A tyrosine sits just past the end of a beta strand in the target, a Clostridial hydrophobic W protein from Wujia chipingensis, of which this sequence may be a single domain. No binder described here has been made or tested, and both the structures and the effects on binding are predictions.

Target sequence: MSGTSGEAKRLEAIQIKLYGEMANRFDVYYRVHAQSYGWLGWAKNGEEAGTAGYAKRLEGIQIVLVPKGSAAPANNYKNIQSVNTKAYIKK

Starting minibinder sequence: EEDEEKIAFLLALAQFFISAAKKNGKEYAVEVEMLTDDGERSKLRIEVESDDDDFIEIEALSR

In silico complex, binder last:
Amino acid sequence: MSGTSGEAKRLEAIQIKLYGEMANRFDVYYRVHAQSYGWLGWAKNGEEAGTAGYAKRLEGIQIVLVPKGSAAPANNYKNIQSVNTKAYIKK
Amino acid sequence: EEDEEKIAFLLALAQFFISAAKKNGKEYAVEVEMLTDDGERSKLRIEVESDDDDFIEIEALSR
């Protein structure tokens, strides 16, 4: 059902998980910009990124594939500094 | 409308992972699970094969 602006559903959190040969060769790291919270920390391989229970919208996402076992991207990846160390903030 | 925004976001994710698979020449699948502020969960599954046409499977999980 749609048609009313006051009832809009917002995407708050996301999980990304690789399967198959790519999962054997790569880790996926991702982080999101959560409304009011700024850029969050990096999540990895199916971990939650974003918020739950705060009704804060995901406003952006960065996704990086790195060779399996590599460190997470830097907190200032592409000159965007995360303001939080947690990838997921649950109420 | 918010459904259109979610669909556009899912398509951008799909394009990213399809491109990654083609650059690496590898078969793989990705599952993306999303939570909306009403507590609804939905899931996107992308299966990519380097030798064949790619396909995308979208599955909504409701509570």

That tyrosine is Y19. The binder's first strand pairs with the target's strand from E12 to Y19, while its first helix lays F9, L13, F16 and F17 against the target's L11, I14, I16, I61 and I63. Every swap is made in the binder, and each mutant is compared with the parent, the best design so far.

The predicted effect on binding of A to T at position 29 with D to S at position 37 is strongly positive. On the strand, T29 keeps its backbone hydrogen bond to the target's Y19 and adds packing against it. In the loop, D37 lies near the target's E12, a like charge. S37 removes that pairing while keeping the hydrogen bonds to the target's R10. Either swap could help, and this mutant becomes the parent.

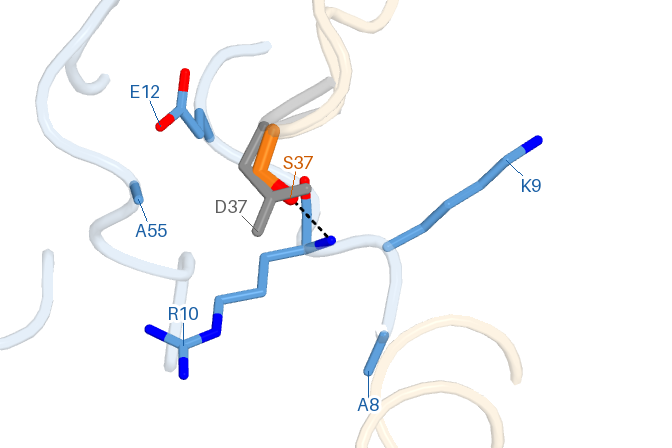
D to S at position 37 beside the target's K9, R10, E12 and A55, with the old side chain gray, the new one orange and target residues blue. In every panel, a dashed line is a polar contact in that particular model; the description keeps to bonds found in a majority of the models.

T to A at position 29 with E to Q at position 31 is expected to lower affinity sharply. Both strand residues pack against the target's Y19 in the parent, and E31 also hydrogen bonds to it. Alanine gives back the added bulk, which may matter, but the mutant has no reliable placement to inspect.

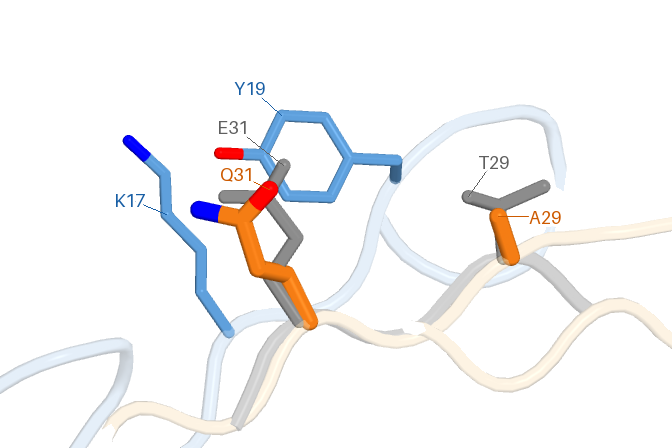
T to A at position 29 and E to Q at position 31, with the target's K17 and Y19.

Our model estimates that K to M at position 26, E to Q at position 33 and L to Q at position 35 together diminish binding. The loop residue M26 reaches more of the target around M22, and Q33 gains a hydrogen bond to the target's Q15. Q35, however, loses leucine's packing on the target's A13 and A52, which may outweigh those gains.

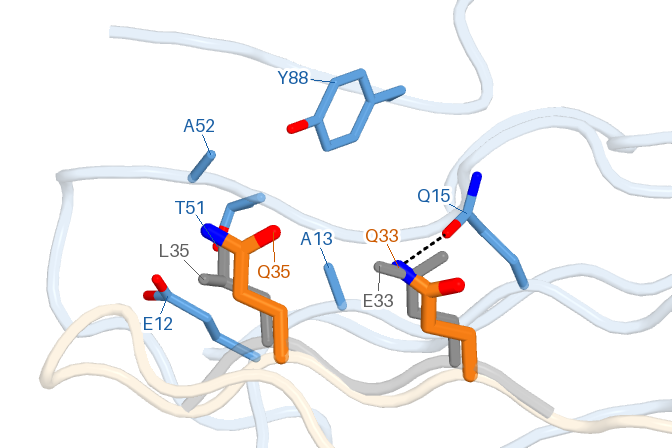
E to Q at position 33 and L to Q at position 35, near the target's A13, Q15 and A52.

If the binder takes on D to E at position 3 and E to L at position 33, its engagement will likely be impaired. Position 3, in the helix, loses a faint contact with the target's K9, while L33 meets the target's Q15 much as glutamate does. Elsewhere packing is both gained and lost, leaving no clear cause.

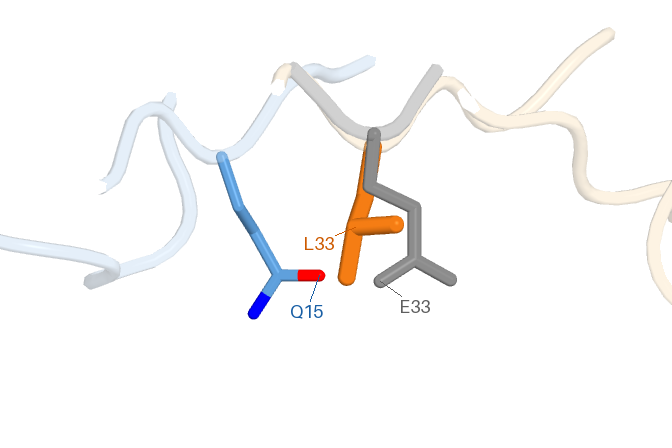
E to L at position 33, with the target's Q15.

The next mutant combines K to Q at position 26, T to V at position 29, E to K at position 31 and L to I at position 35. Its predicted effect on binding is strongly negative, and its position on the target is uncertain. These swaps alter contacts with the target's M22, Y19 and A13 all at once. K31 might also be repelled by the target's K17.

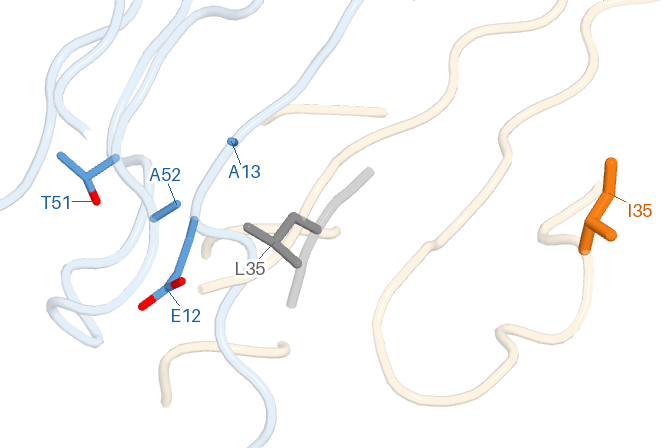
L to I at position 35, overlaid on the parent's pose near the target's E12, A13 and A52.

F to L at position 9 with V to E at position 32 is expected to lower affinity greatly, and no dependable complex emerges. The parent's F9 packs among the target's L11, L58, G60 and I61, and V32 touches the target's I14. Shrinking the first and charging the second would both be poor matches for this nonpolar surface.

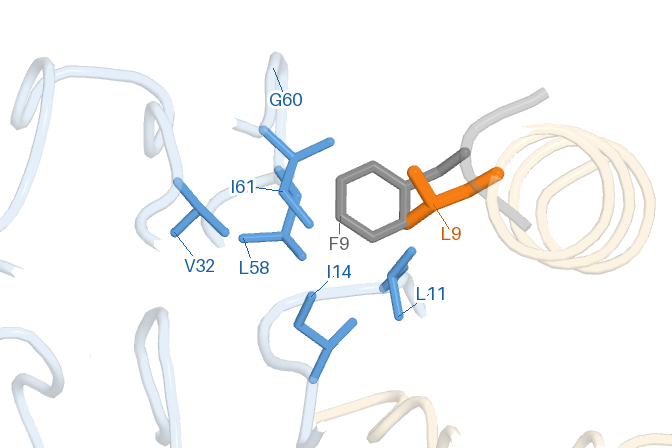
F to L at position 9, among the target's L11, I14, L58 and I61.

With D to E at position 3, K to M at position 6, F to M at position 9 and L to F at position 35, our model estimates much weaker binding and cannot place the binder with confidence. The parent's K6 and F9 both rest on the target's L11. Flexible methionine may replace the flat ring of F9 poorly, though a bulkier residue beside the target's A13 could also be responsible.

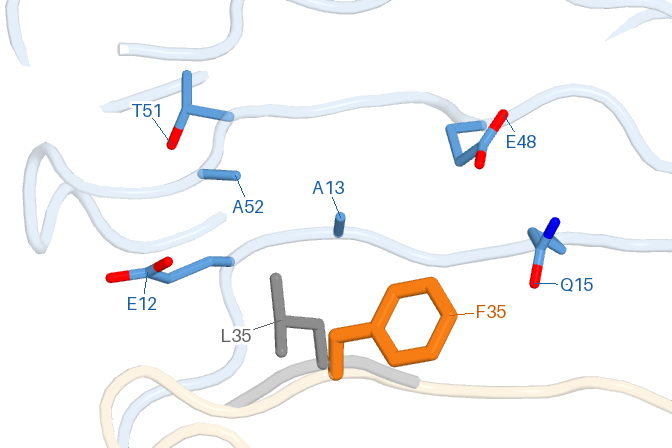
L to F at position 35, near the target's A13, Q15 and A52.

If the binder takes on F to Y at position 17 and E to F at position 27, engagement will likely be badly impaired. F17 packs from the helix onto the target's I16 and L18, whereas E27 only grazes the target's M22. A hydroxyl among hydrocarbon side chains is a plausible cost, but there is no trustworthy structure to confirm it.

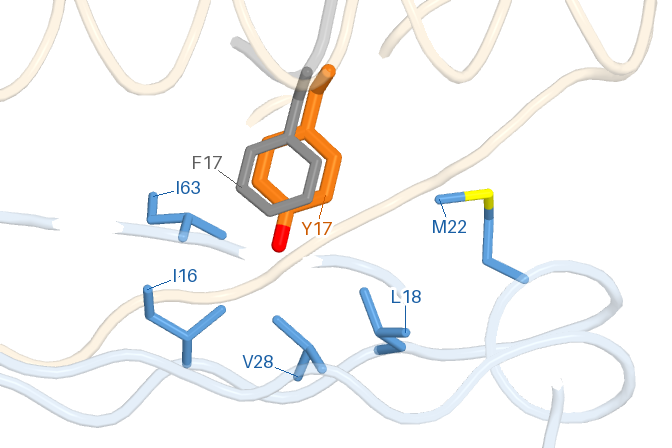
F to Y at position 17, with the target's I16, L18 and I63.

The predicted effect of L to Y at position 13 with M to R at position 34 is strongly negative, leaving the binding mode unresolved. In the parent, L13 meets the target's I63, and M34 meets the target's L11 and I14. A large polar ring and a positive charge are probably both hard to accommodate there.

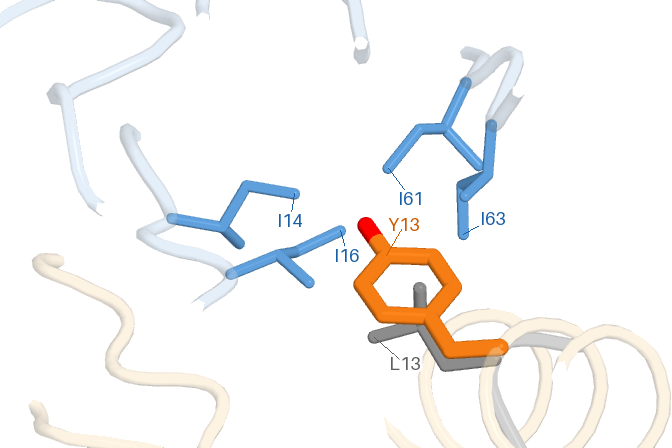
L to Y at position 13, with the target's I14, I16, I61 and I63.

E to K at position 2 with K to R at position 6 is expected to lower affinity. Near the binder's N terminus, K2 still touches the target's A8, but R6 gives up packing on the target's L11 and only brushes its K9. Added positive charge may also be unwelcome near the target's K9 and R10.

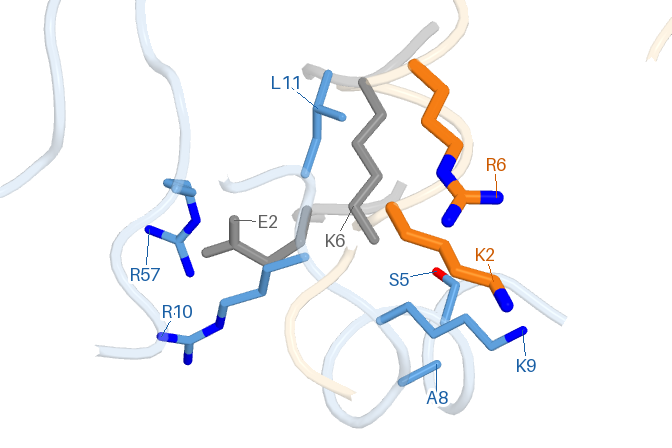
E to K at position 2 and K to R at position 6, near the target's A8, K9, R10 and L11.

For A to V at position 20, N to Q at position 24 and E to D at position 31, our model estimates greatly diminished binding. In the helix, V20 remains marginal and Q24 adds the target's M22 to its contact with F26. D31 retains glutamate's interactions. The binder's K26, Y28 and T29 lose packing on the target's M22, L65 and Y19 respectively, hinting at a looser fit, but this hardly explains so large a drop.

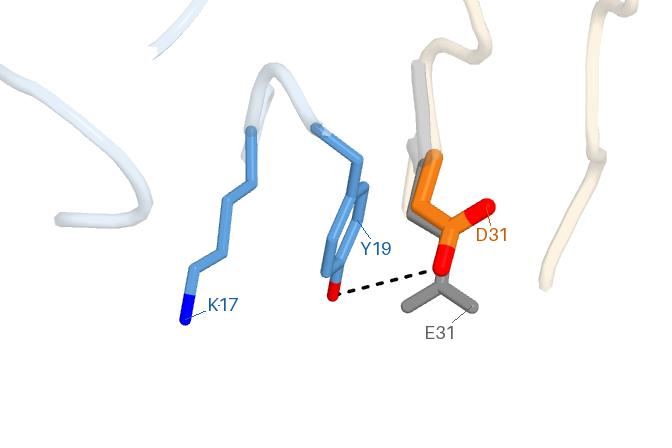
E to D at position 31, with the target's K17 and Y19.

If the binder takes on Y to R at position 28 and E to Q at position 31, engagement will likely be severely impaired, with no convincing docked arrangement. The parent's Y28 spans the target's L18, M22 and L65. Arginine would bring charge to that nonpolar patch, near the target's R25, although the swap facing the target's Y19 may share the cost.

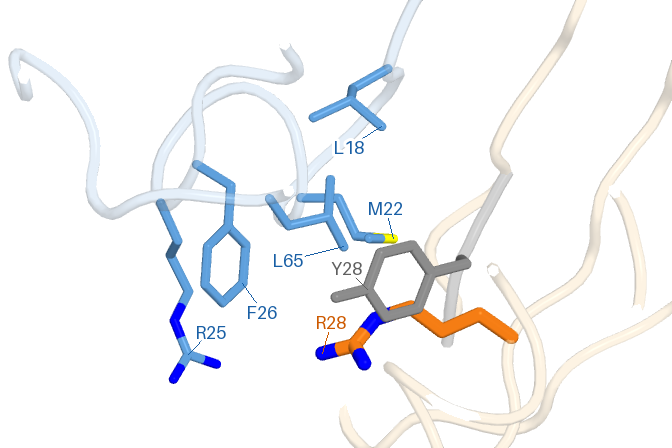
Y to R at position 28, with the target's L18, M22, R25 and L65.

The predicted effect of K to M at position 6 with L to I at position 35 is negative. M6 makes only slight contact with the target's L11, where lysine packs. I35 keeps the backbone pairing and touches the target's A13, but no longer its A52. Both losses suggest that nonpolar character is of little use without the right reach.

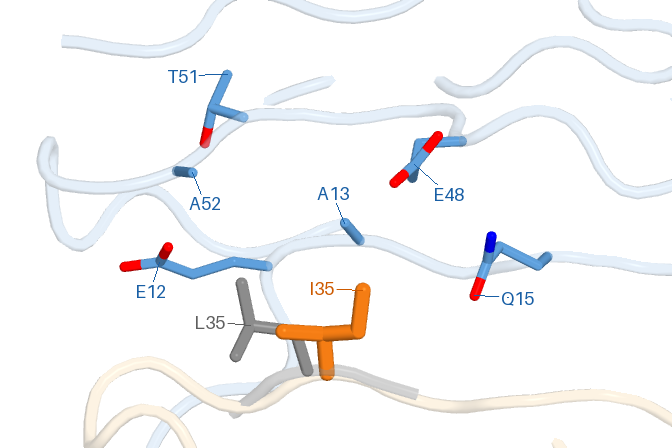
L to I at position 35, near the target's E12, A13 and A52.

Combining F to S at position 9, A to F at position 20, E to S at position 27 and E to S at position 40 is expected to lower affinity drastically, and the binder's placement is unreliable. Serine cannot fill the space of F9 beside the target's L11 and I61, or keep the salt bridge from the binder's E40 to the target's K9. F20 may also crowd the target's L65.

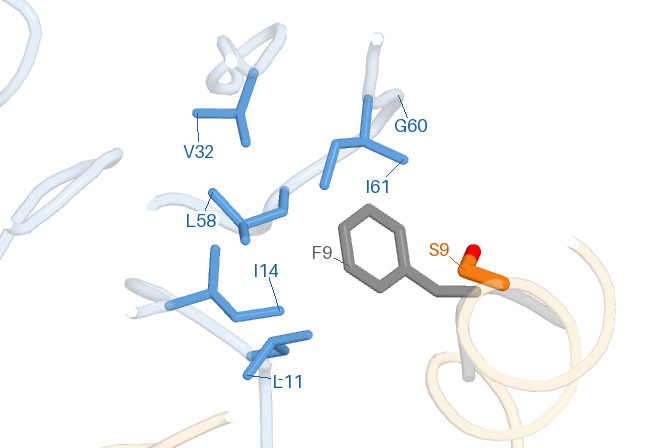
F to S at position 9, overlaid on the parent's pose among the target's L11, I14, L58 and I61.

Our model estimates that F to V at position 16, F to Y at position 17 and E to F at position 27 greatly diminish binding, again without a credible complex. Valine would reach less of the target's I63 and L65 than F16 does. The other two swaps already give a similar result as a pair, so the cost of V16 is unknown.

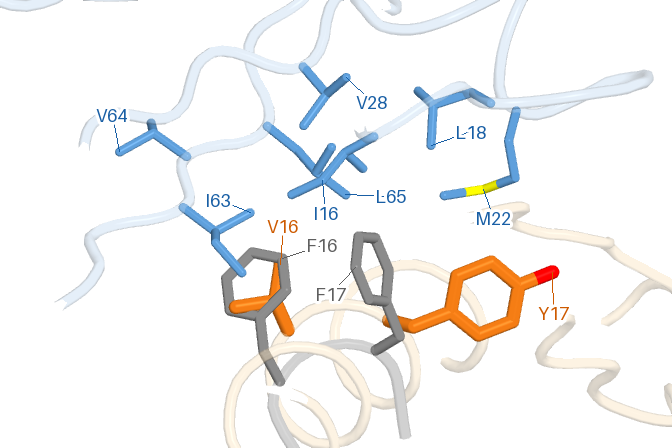
F to V at position 16 and F to Y at position 17, near the target's I16, L18, I63 and L65.

If the binder takes on V to L at position 30 and E to L at position 31, engagement will likely be enhanced. L30, like valine, sits only lightly against the target's L18. L31 loses the side-chain hydrogen bond to the target's Y19 but keeps both the packing on it and the backbone bond to the target's K17. That side-chain bond thus appears dispensable, perhaps because leucine suits the aromatic ring. This mutant becomes the parent.

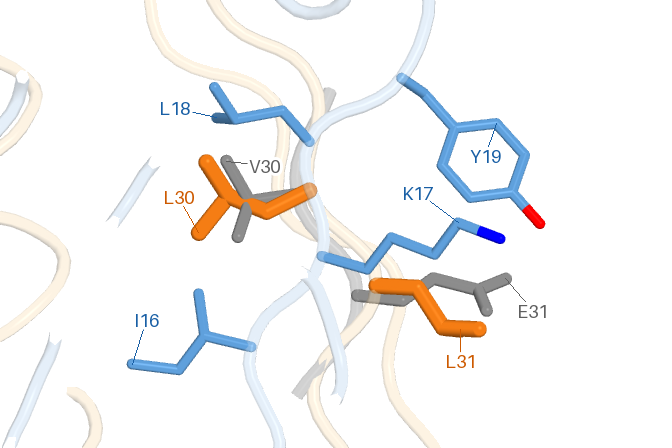
V to L at position 30 and E to L at position 31, with the target's I16, K17, L18 and Y19.

The predicted effect of E to D at position 2, M to F at position 34 and T to F at position 36 is positive. D2 packs against the target's K9, which glutamate only skims. On the strand, F34 keeps methionine's contacts with the target's L11 and I14, and F36 adds L11 to threonine's contacts with K9 and R10. The binder's E5 now touches that leucine too, so fuller burial is a likely explanation. All three swaps carry forward.

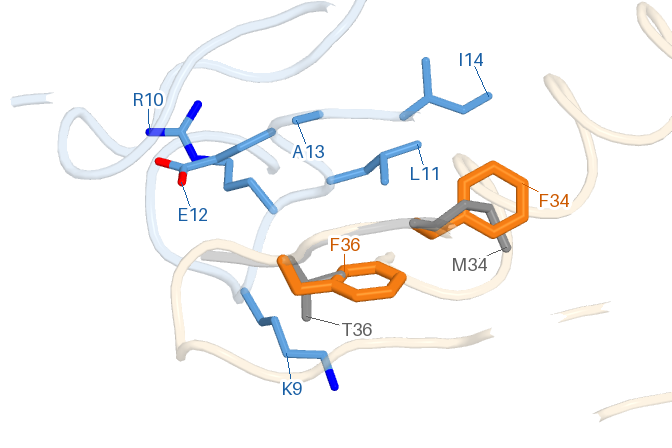
M to F at position 34 and T to F at position 36, with the target's K9, R10, L11 and I14.

Together, E to D at position 1, L to I at position 13, E to I at position 33 and L to H at position 35 are expected to raise affinity. Position 1 has no lasting target contact either way. I13 adds the target's I61 to its contacts with I16 and I63. I33 gains packing on the target's Q15, and H35 hydrogen bonds to that glutamine while still packing on the target's A13. The credit cannot be divided, and all four swaps are kept.

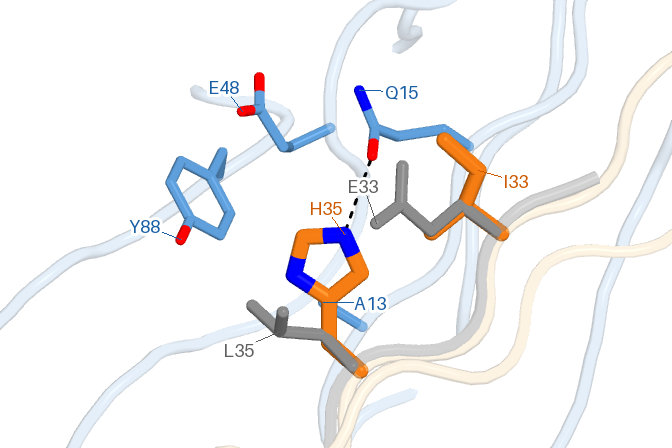
E to I at position 33 and L to H at position 35, near the target's A13 and Q15.

This mutant is the best design overall, with a confidently modelled interface and predicted binding far better than at the start.

Final sequence: DDDEEKIAFLLAIAQFFISAAKKNGKEYTLLVIFHFSDGERSKLRIEVESDDDDFIEIEALSR

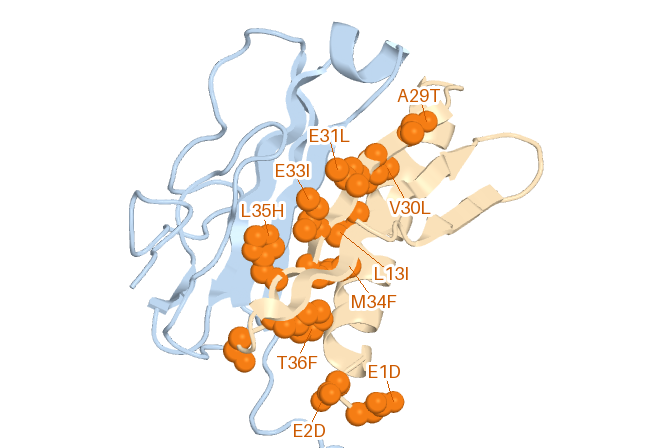
The final complex, with the target pale blue, the binder pale orange and side chains that differ from the start shown as orange spheres.

Against this target, the predictions favor a strand paired along the target's E12 to Y19, backed by a helix that covers the adjoining nonpolar surface. On the binder's helix they favor phenylalanine at positions 9, 16 and 17 and isoleucine at 13, facing the target's L11, I16, L18, I61, I63 and L65. On the strand they favor Y28 against the target's M22 and L65, T29 and L31 against its Y19, L30 against its L18, and rings at 34 and 36 around its L11. Shape seems to matter near the target's Q15, where I33 and H35 appear in an improved mutant but other replacements do not.

At the margins, the favored design has a small neutral residue at 37 near the target's E12, and acids at 5 and 40 forming salt bridges with the target's R57 and K9. The predictions argue against shrinking F9, placing charged or hydroxyl-bearing side chains at 13, 17, 32 or 34, putting arginine at 28, and adding positive charge near the N terminus. Because every mutant carries several swaps, these preferences remain inferences from combinations.